Fitting a helical minibinder to ribonuclease VapC

How does a small helical protein grip a surface where greasy side chains alternate with amides, arginines and exposed backbone? Covering hydrophobic groups is generally favorable, but any polar group buried along with them needs a partner. That is the problem posed by this site on ribonuclease VapC from Verrucomicrobiota.

The target sequence is: MAVNVALDTNAYSEFMRGESTRVQIVRSARRIFLPLIVLGELQAGFVAGNRESDNSANLQRFLNSARVSVLLPDEQTTHHYAQIHLQLRRQGLAIPTNDLWIAALTIQHGLILCTSDAHFKHIPQVPRC

The starting binder, 78 residues long, is: SKEKKLEKILKEMLKNAAKKKKFEKLQDEAVKILASTPDEEELEELEELFQKSMKVIAEAYTRAAINGEMLSEEELNQ

The predicted pose of the binder on its target:
């Protein structure tokens, strides 16, 4: 499968609940990247739910894996963000701001994004699996 | 070789950055080459090529889309 993948929030959740396609992708990936924005979305969901302690412990174990890294936005990310933002605006399209940051990070690092979110159909230059 | 095949696909993606449907088809082919490579050393080399090339290719697609250079299927069939 793809060797270096980024996960969006739903892909992480699908993996954690054992969805077979996501499990196969995550287990076969050489490096796994979680955008910081995805961690924010996961934590928000944990705080709002009834299993925050268990979910946080599971996330911490996942992050402690040697092949898992967090992607932090930097100034280069903002240039990719601005370009994709303009692209979508000129096509009369909009996507959630967090998905825009995920796309910018994925492009910046030349990664394949593991996602089922239809919003990324509007950004074909982000490879998906 | 898979390297030559991947390199050809990536060059075609850059050449066709203004043709959304062809770009997406070529990208799917490139990803399938990575997914179908069981040898770990070979996959590492192919992924490095893919990663470096996609940075340039994605930028080309983005610029074509910003500049209004994208061709719809309807426009291509005229």
């Amino acid at each position: 499968m793809a060797v270096n993948v980024a996960l969006d929030t739903n892909a992480y959740s699908e993996f954690m609940r054992g969805e077979s396609t996501r499990v196969q992708i995550v287990r076969s990936a050489r490096r796994i990247f979680l955008p910081l924005i995805v961690l924010g979305e996961l934590q928000a969901g944990f705080v709002a739910g009834n299993r925050e302690s268990d979910n946080s412990a599971n996330l911490q174990r996942f992050l402690n894996s040697a092949r898992v890294s967090v992607l932090l936005p930097d100034e280069q990310t903002t240039h990719h963000y601005a370009q994709i933002h303009l692209q979508l605006r000129r096509q009369g399209l909009a996507i959630p701001t967090n998905d825009l940051w995920i796309a910018a990070l994925t492009i910046q690092h030349g990664l394949i994004l593991c996602t089922s979110d239809a919003h990324f159909k509007h950004i074909p230059q982000v490879p998906r699996c | 070789s898979k390297e030559k095949k991947l390199e050809k696909i990536l060059k075609e993606m850059l050449k066709n950055a203004a043709k959304k449907k062809k770009f997406e088809k070529l990208q799917d082919e490139a990803v399938k080459i990575l997914a179908s490579t069981p040898d770990e050393e070979e996959l590492e080399e192919l992924e490095e090529l893919f990663q470096k090339s996609m940075k340039v290719i994605a930028e080309a697609y983005t610029r074509a889309a910003i500049n209004g250079e994208m061709l719809s299927e309807e426009e291509l069939n005229q």

The binder's helix 2 runs past target P124, P127, I112 and M1. Its helix 3 stretches from the target's N-terminal strand, past H109 and Q125, to the helix bearing Q83 and R90. Every mutation is in the binder, and each trial starts from the running best, initially this design. Plausible as they may seem, all structures and binding effects here are computed, not measured.

Trial 1. E24W, in helix 2, is predicted to bind worse. The glutamate rests against target P124; tryptophan keeps that contact and reaches target R128, while binder E47 loses some packing on target N4. An indole beside proline and arginine looks attractive, and the contacts do not clearly explain the decline.

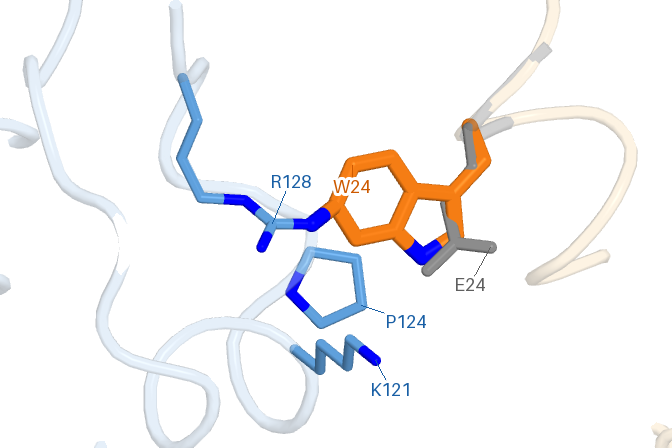
E24W near target K121, P124 and R128, with the old side chain gray, the new one orange and target residues blue. Each close-up shows one of several predicted models, with close polar atoms joined by dashes; a bond that most other predictions lack is treated as absent in the text.

Trial 2. With Q27L and L34K in helix 2 and E47L in helix 3, predicted affinity falls sharply. No reliable complex emerges. Binder Q27 hydrogen-bonds to the backbone of target P124, and E47 to target N4, which leucines cannot do. L34K also puts charge near hydrophobic target M1 and I112. The blame cannot be apportioned.

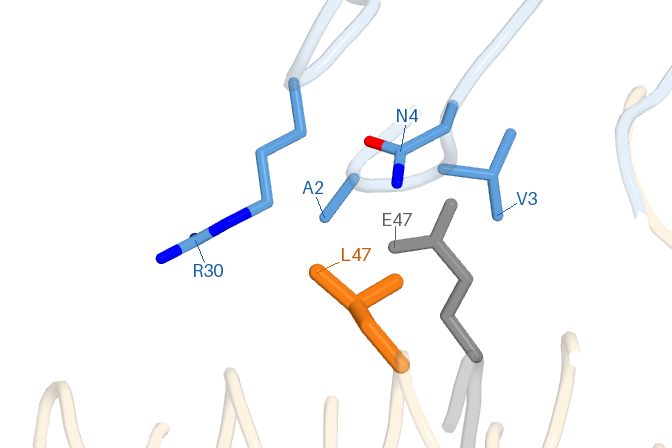
E47L beside target A2, V3, N4 and R30.

Trial 3. E24Q and L34E in helix 2, with L43K in helix 3, are predicted to be deleterious. Q24 still touches target P124. The leucines only graze the target around M1, whereas E34 meets target V3 and K43 meets target A2. Charges may suit this nonpolar patch poorly, though binder F50 also loses target P127.

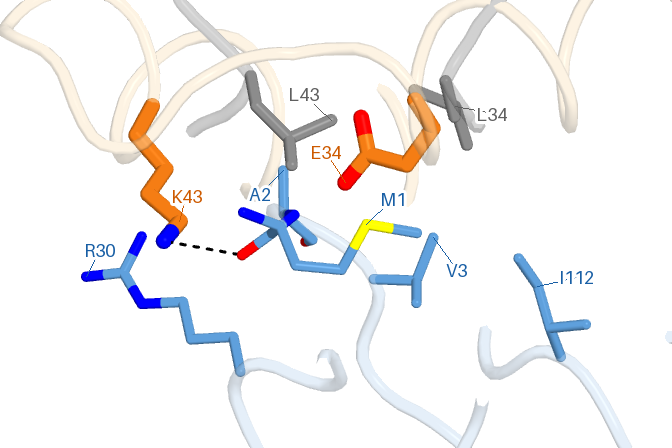
L34E and L43K among target M1, A2, V3, R30 and I112.

Trial 4. F50E, Y61F and T62I, all in helix 3, are predicted to bind far worse. The model finds no convincing placement. Glutamate replaces a ring covering target I112 and P127, phenylalanine removes a hydroxyl near target P124 and Q125, and isoleucine cannot keep threonine's hydrogen bond to Q125. Charging a hydrophobic contact is a likely culprit, but is not tested alone.

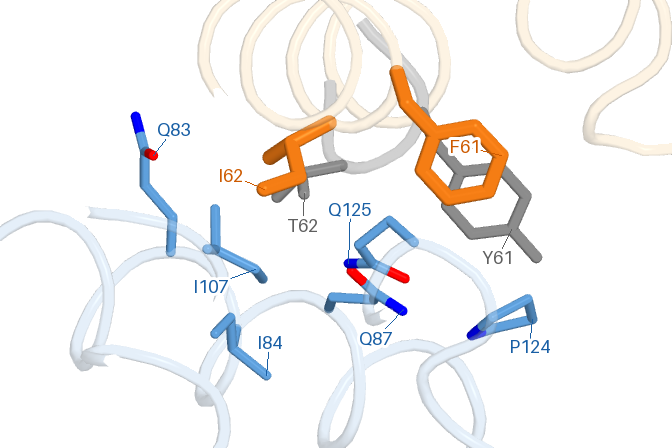
T62I and Y61F laid onto the earlier design's pose, with target Q83, I84, Q87, I107, P124 and Q125.

Trial 5. Predicted affinity rises with L14Y, Q27L and E47Q, one in each of the first three helices. Position 14 has no lasting target contact either way. L27 gives up the bond to target P124 and lightly brushes I112 and P127, so Q27L is tolerable here despite trial 2. Q47 stays against target N4, without glutamate's hydrogen bonds in this model, and binder E40 gains a salt bridge to target R30. The credit is unresolved, and all three mutations enter the running best.

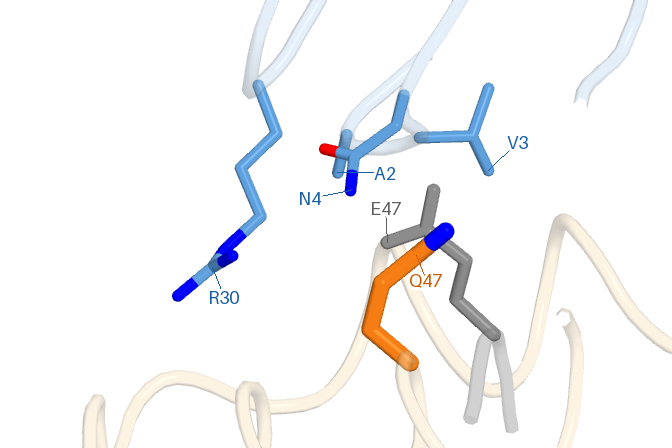
E47Q with target A2, V3, N4 and R30.

Trial 6. V31E in helix 2, with K55L and A58Q in helix 3, is predicted to be strongly deleterious. The binder has no dependable pose. Previously V31 touches target V3, K55 lies on target Q108, and A58 fits against target I107 and Q125. Charge at 31 or crowding at 58 could be responsible, though the leucine cannot be excluded.

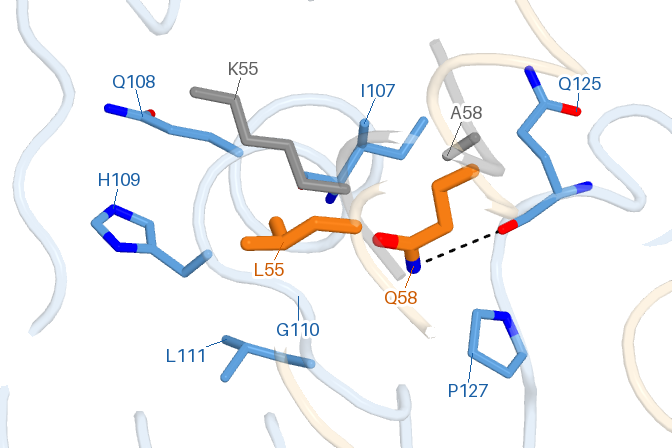
A58Q and K55L near target I107, Q108, H109, G110, L111, Q125 and P127.

Trial 7. Y61H, late in helix 3, is predicted to bind worse. Both rings lie against target P124 and Q125, so the partners are unchanged. The smaller, more polar imidazole probably covers them less effectively.

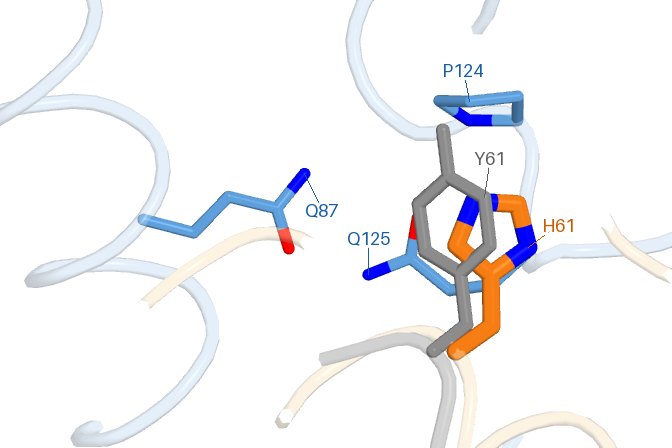
Y61H beside target Q87, P124 and Q125.

Trial 8. For L43W, early in helix 3, predicted affinity falls steeply. Leucine touches target R30; tryptophan adds target V3 and N4 and a hydrogen bond to the backbone of A2. Yet binder V31 and L34 both lose V3. The bulky ring may make its contacts at its neighbors' expense.

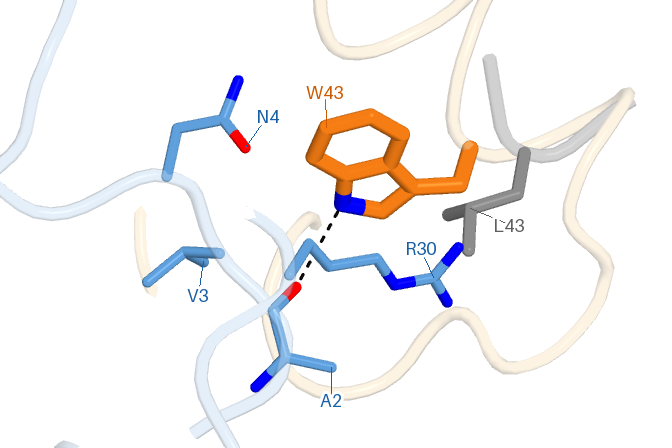
L43W with target A2, V3, N4 and R30.

Trial 9. The helix 3 mutations L43F, T62I and A65K are predicted to bind much worse. The binder shifts on the target. F43 loses target R30, position 62 trades target Q83 and the Q125 hydrogen bond for target V70, and position 65 leaves target Q87 to graze target Q43. These new contacts reflect displacement, which cannot be pinned on one mutation.

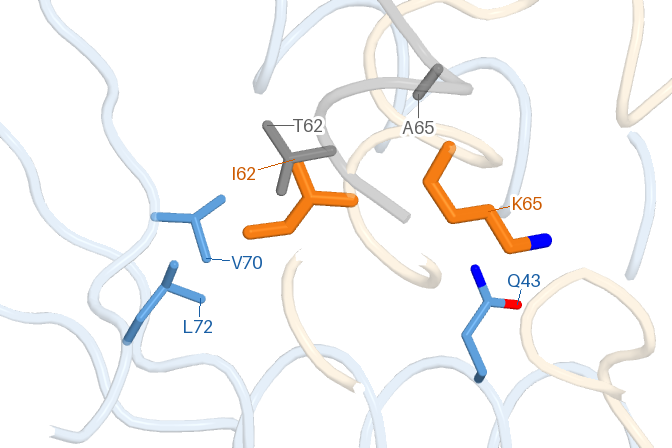
T62I and A65K, with the old binder laid onto the new pose, near target Q43, V70 and L72.

Trial 10. K55E, midway along helix 3, is predicted to be neutral. Glutamate keeps lysine's contact with target Q108 and adds a hydrogen bond to target H80. Neither the sign of the charge nor the extra bond seems to matter much, so K55 stays.

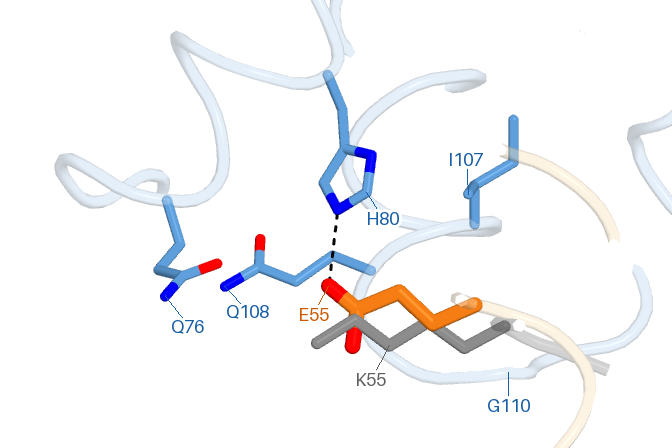
K55E near target Q76, H80, I107, Q108 and G110.

Trial 11. K55P, at the same position, is predicted to be beneficial. Where lysine lies on target Q108, proline only skims I107, Q108 and G110. Binder F23, E24 and V31 gain target Q125, P124 and I112 respectively, but they do so with K55E too, so that cannot be the whole explanation. Proline usually disrupts helices; here a compact residue or slight bend may improve the fit. P55 joins the running best.

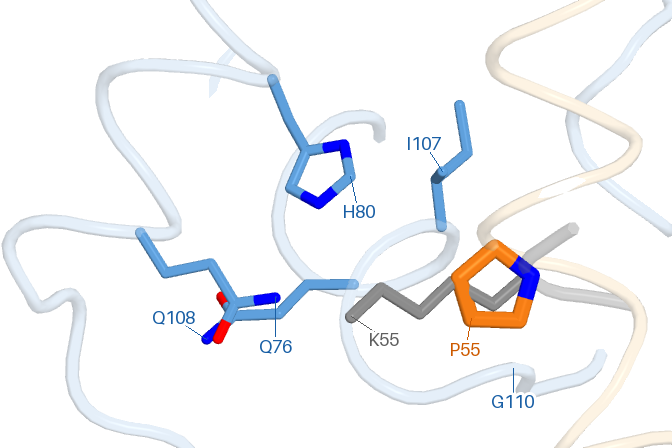
K55P near target Q76, H80, I107, Q108 and G110.

Trial 12. E44K, in helix 3, leaves predicted affinity about the same. Lysine still lies against target R30 but loses glutamate's salt bridge to it. The pair may contribute little because water competes for both charges. E44 remains.

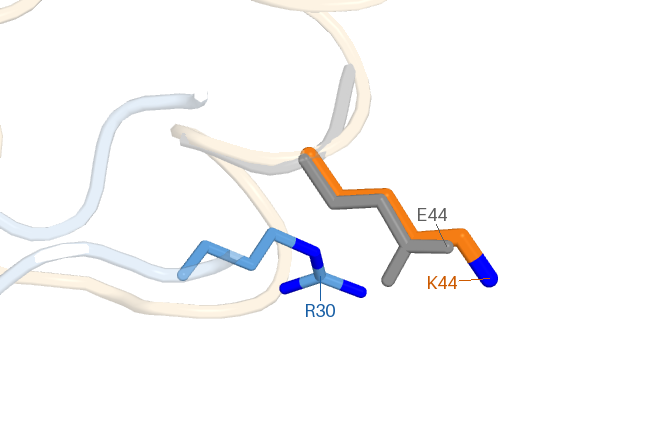
E44K beside target R30.

Trial 13. A35M in helix 2, Q51K in helix 3 and L76E in helix 4 are together predicted to be neutral. Methionine extends alanine's contact with target M1 to V3 and C129. Lysine loses glutamine's hydrogen bonds to target N4 and the H109 backbone, while position 76 stays off the interface. A gain and a loss may cancel, and none is kept.

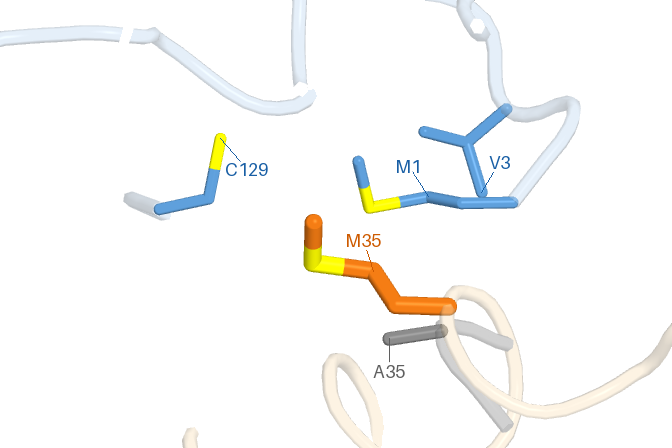
A35M with target M1, V3 and C129.

Trial 14. Predicted affinity hardly moves with K5E in helix 1, A35M in helix 2 and V56K in helix 3. Positions 5 and 56 make no persistent target contact, and M35 now touches target V3 in place of M1. Methionine evidently does not guarantee a gain, and the running best stands.

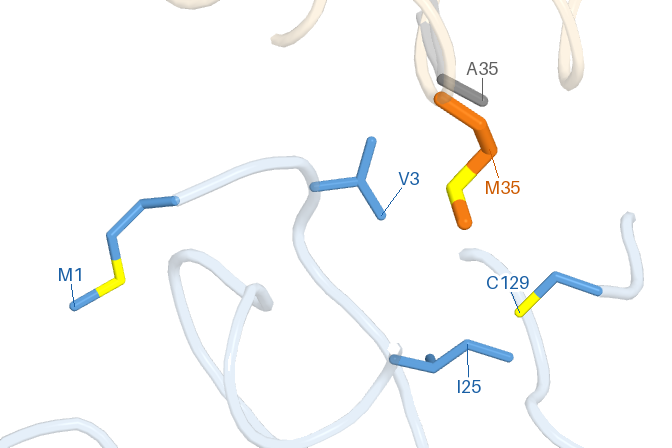
A35M with target M1, V3, I25 and C129.

Trial 15. L43A, in helix 3, is predicted to bind about as well. Leucine rests on target A2 in the running best, and alanine scarcely reaches it. The larger side chain appears dispensable, but the mutation is not adopted.

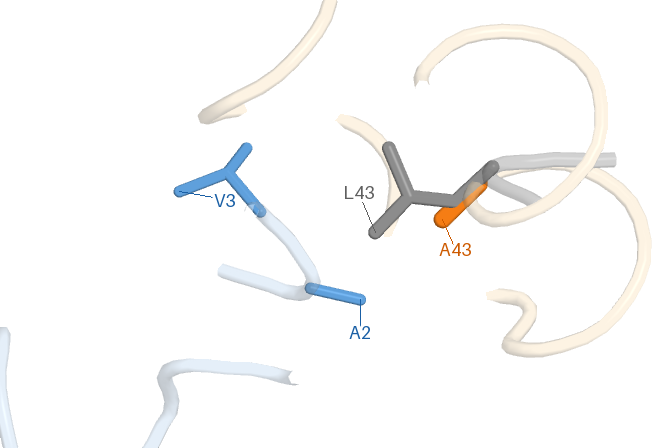
L43A beside target A2 and V3.

Trial 16. K5E alone is predicted to be neutral. This helix 1 position has no regular target partner with either charge, which probably explains the indifference. K5 stays.

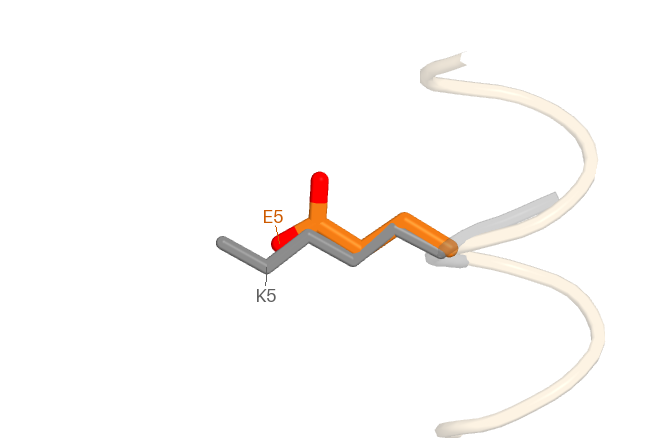
K5E, with no target residue close enough to be drawn.

Trial 17. Predicted affinity rises with A35M in helix 2, L43A in helix 3 and E75Q in helix 4. M35 now nestles among target M1, V3, I25 and C129, and A43 touches target M1 as well as A2. Position 75 remains away from the target. Since neither interface mutation has helped without the other, shrinking 43 may let the methionine settle, although a role for E75Q is not ruled out. All three enter the running best.

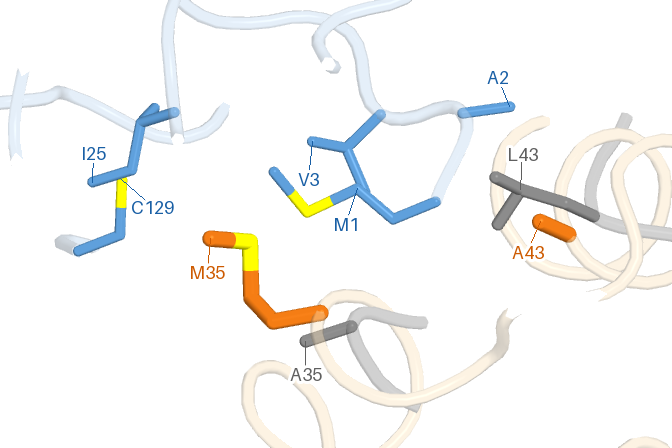
A35M and L43A among target M1, A2, V3, I25 and C129.

Trial 18. Q51Y, in helix 3, is predicted to be deleterious. Glutamine links target N4 and the H109 backbone through hydrogen bonds and touches G110; tyrosine merely leans on H109. The ring seems a poor substitute for the amide, although lysine loses the same bonds in trial 13 without a net cost.

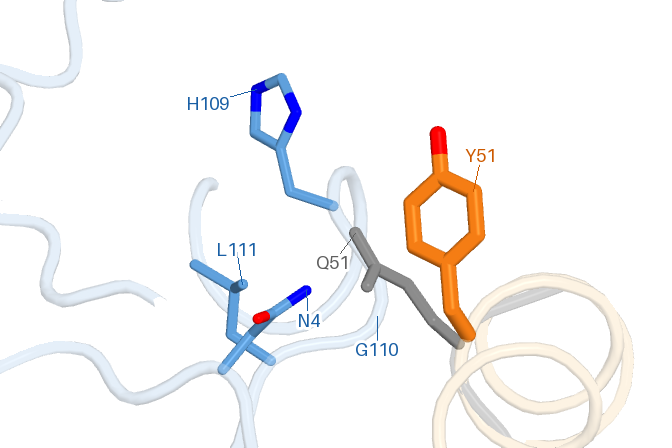
Q51Y near target N4, H109, G110 and L111.

Trial 19. M35I in helix 2, with Q51F and E59K in helix 3, is predicted to bind far worse. Shorter, branched isoleucine keeps target M1 but loses V3, I25 and C129. F51 touches target H109 without glutamine's hydrogen bonds, and K59 loses a faint contact with target Q83. Binder Q47 also loses a bond to the target N4 backbone that it makes in the running best. Lost packing and lost hydrogen bonds plausibly add up.

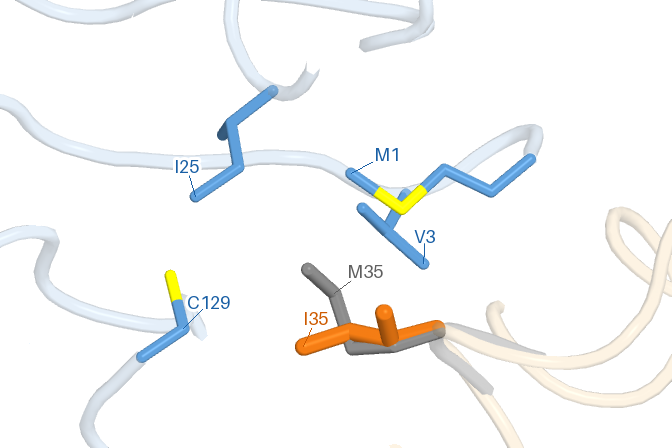
M35I with target M1, V3, I25 and C129.

The best design overall comes from trial 17 and carries L14Y, Q27L, M35 in place of A35, L43A, E47Q, K55P and E75Q. It is predicted to bind far better than the start, with a confidently modelled interface.

Its sequence is: SKEKKLEKILKEMYKNAAKKKKFEKLLDEAVKILMSTPDEEEAEELQELFQKSMPVIAEAYTRAAINGEMLSEEQLNQ

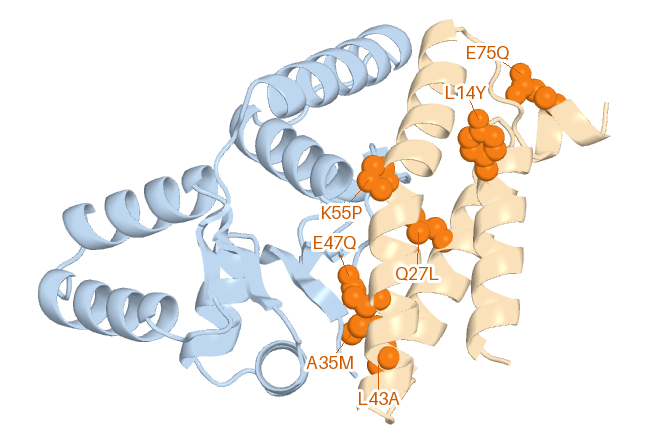
The final complex, with the target pale blue, the binder pale orange and side chains that differ from the start as orange spheres.

So what does this target want? The predictions favor nonpolar binder residues L27, V31 and F50 over the patch formed by target I112 and P127. They favor a long, flexible methionine at binder position 35, reaching target M1, V3, I25 and C129, together with a small alanine at 43. Beside target N4 and the H109 backbone they favor the amides of binder Q47 and Q51, followed by proline at 55 next to target G110.

Farther along, binder tyrosine 61 is preferred to histidine over target P124 and Q125. Binder A58 fits against target I107, T62 hydrogen-bonds to target Q125, and A65 and I66 meet the target helix around Q87 and R90. These are worth preserving, though none is tested alone.

The predictions argue against aromatic rings at binder positions 43 and 51 and tryptophan at 24. More tentatively, since those mutations come in groups, they discourage charge at 31, 34 and 50, larger residues at 58 and 65, and isoleucine at 35 or 62. Charge reversals at 5, 44 and 55 change little. Throughout, a side chain's fit with its neighbors appears to matter more than how much of the target it touches.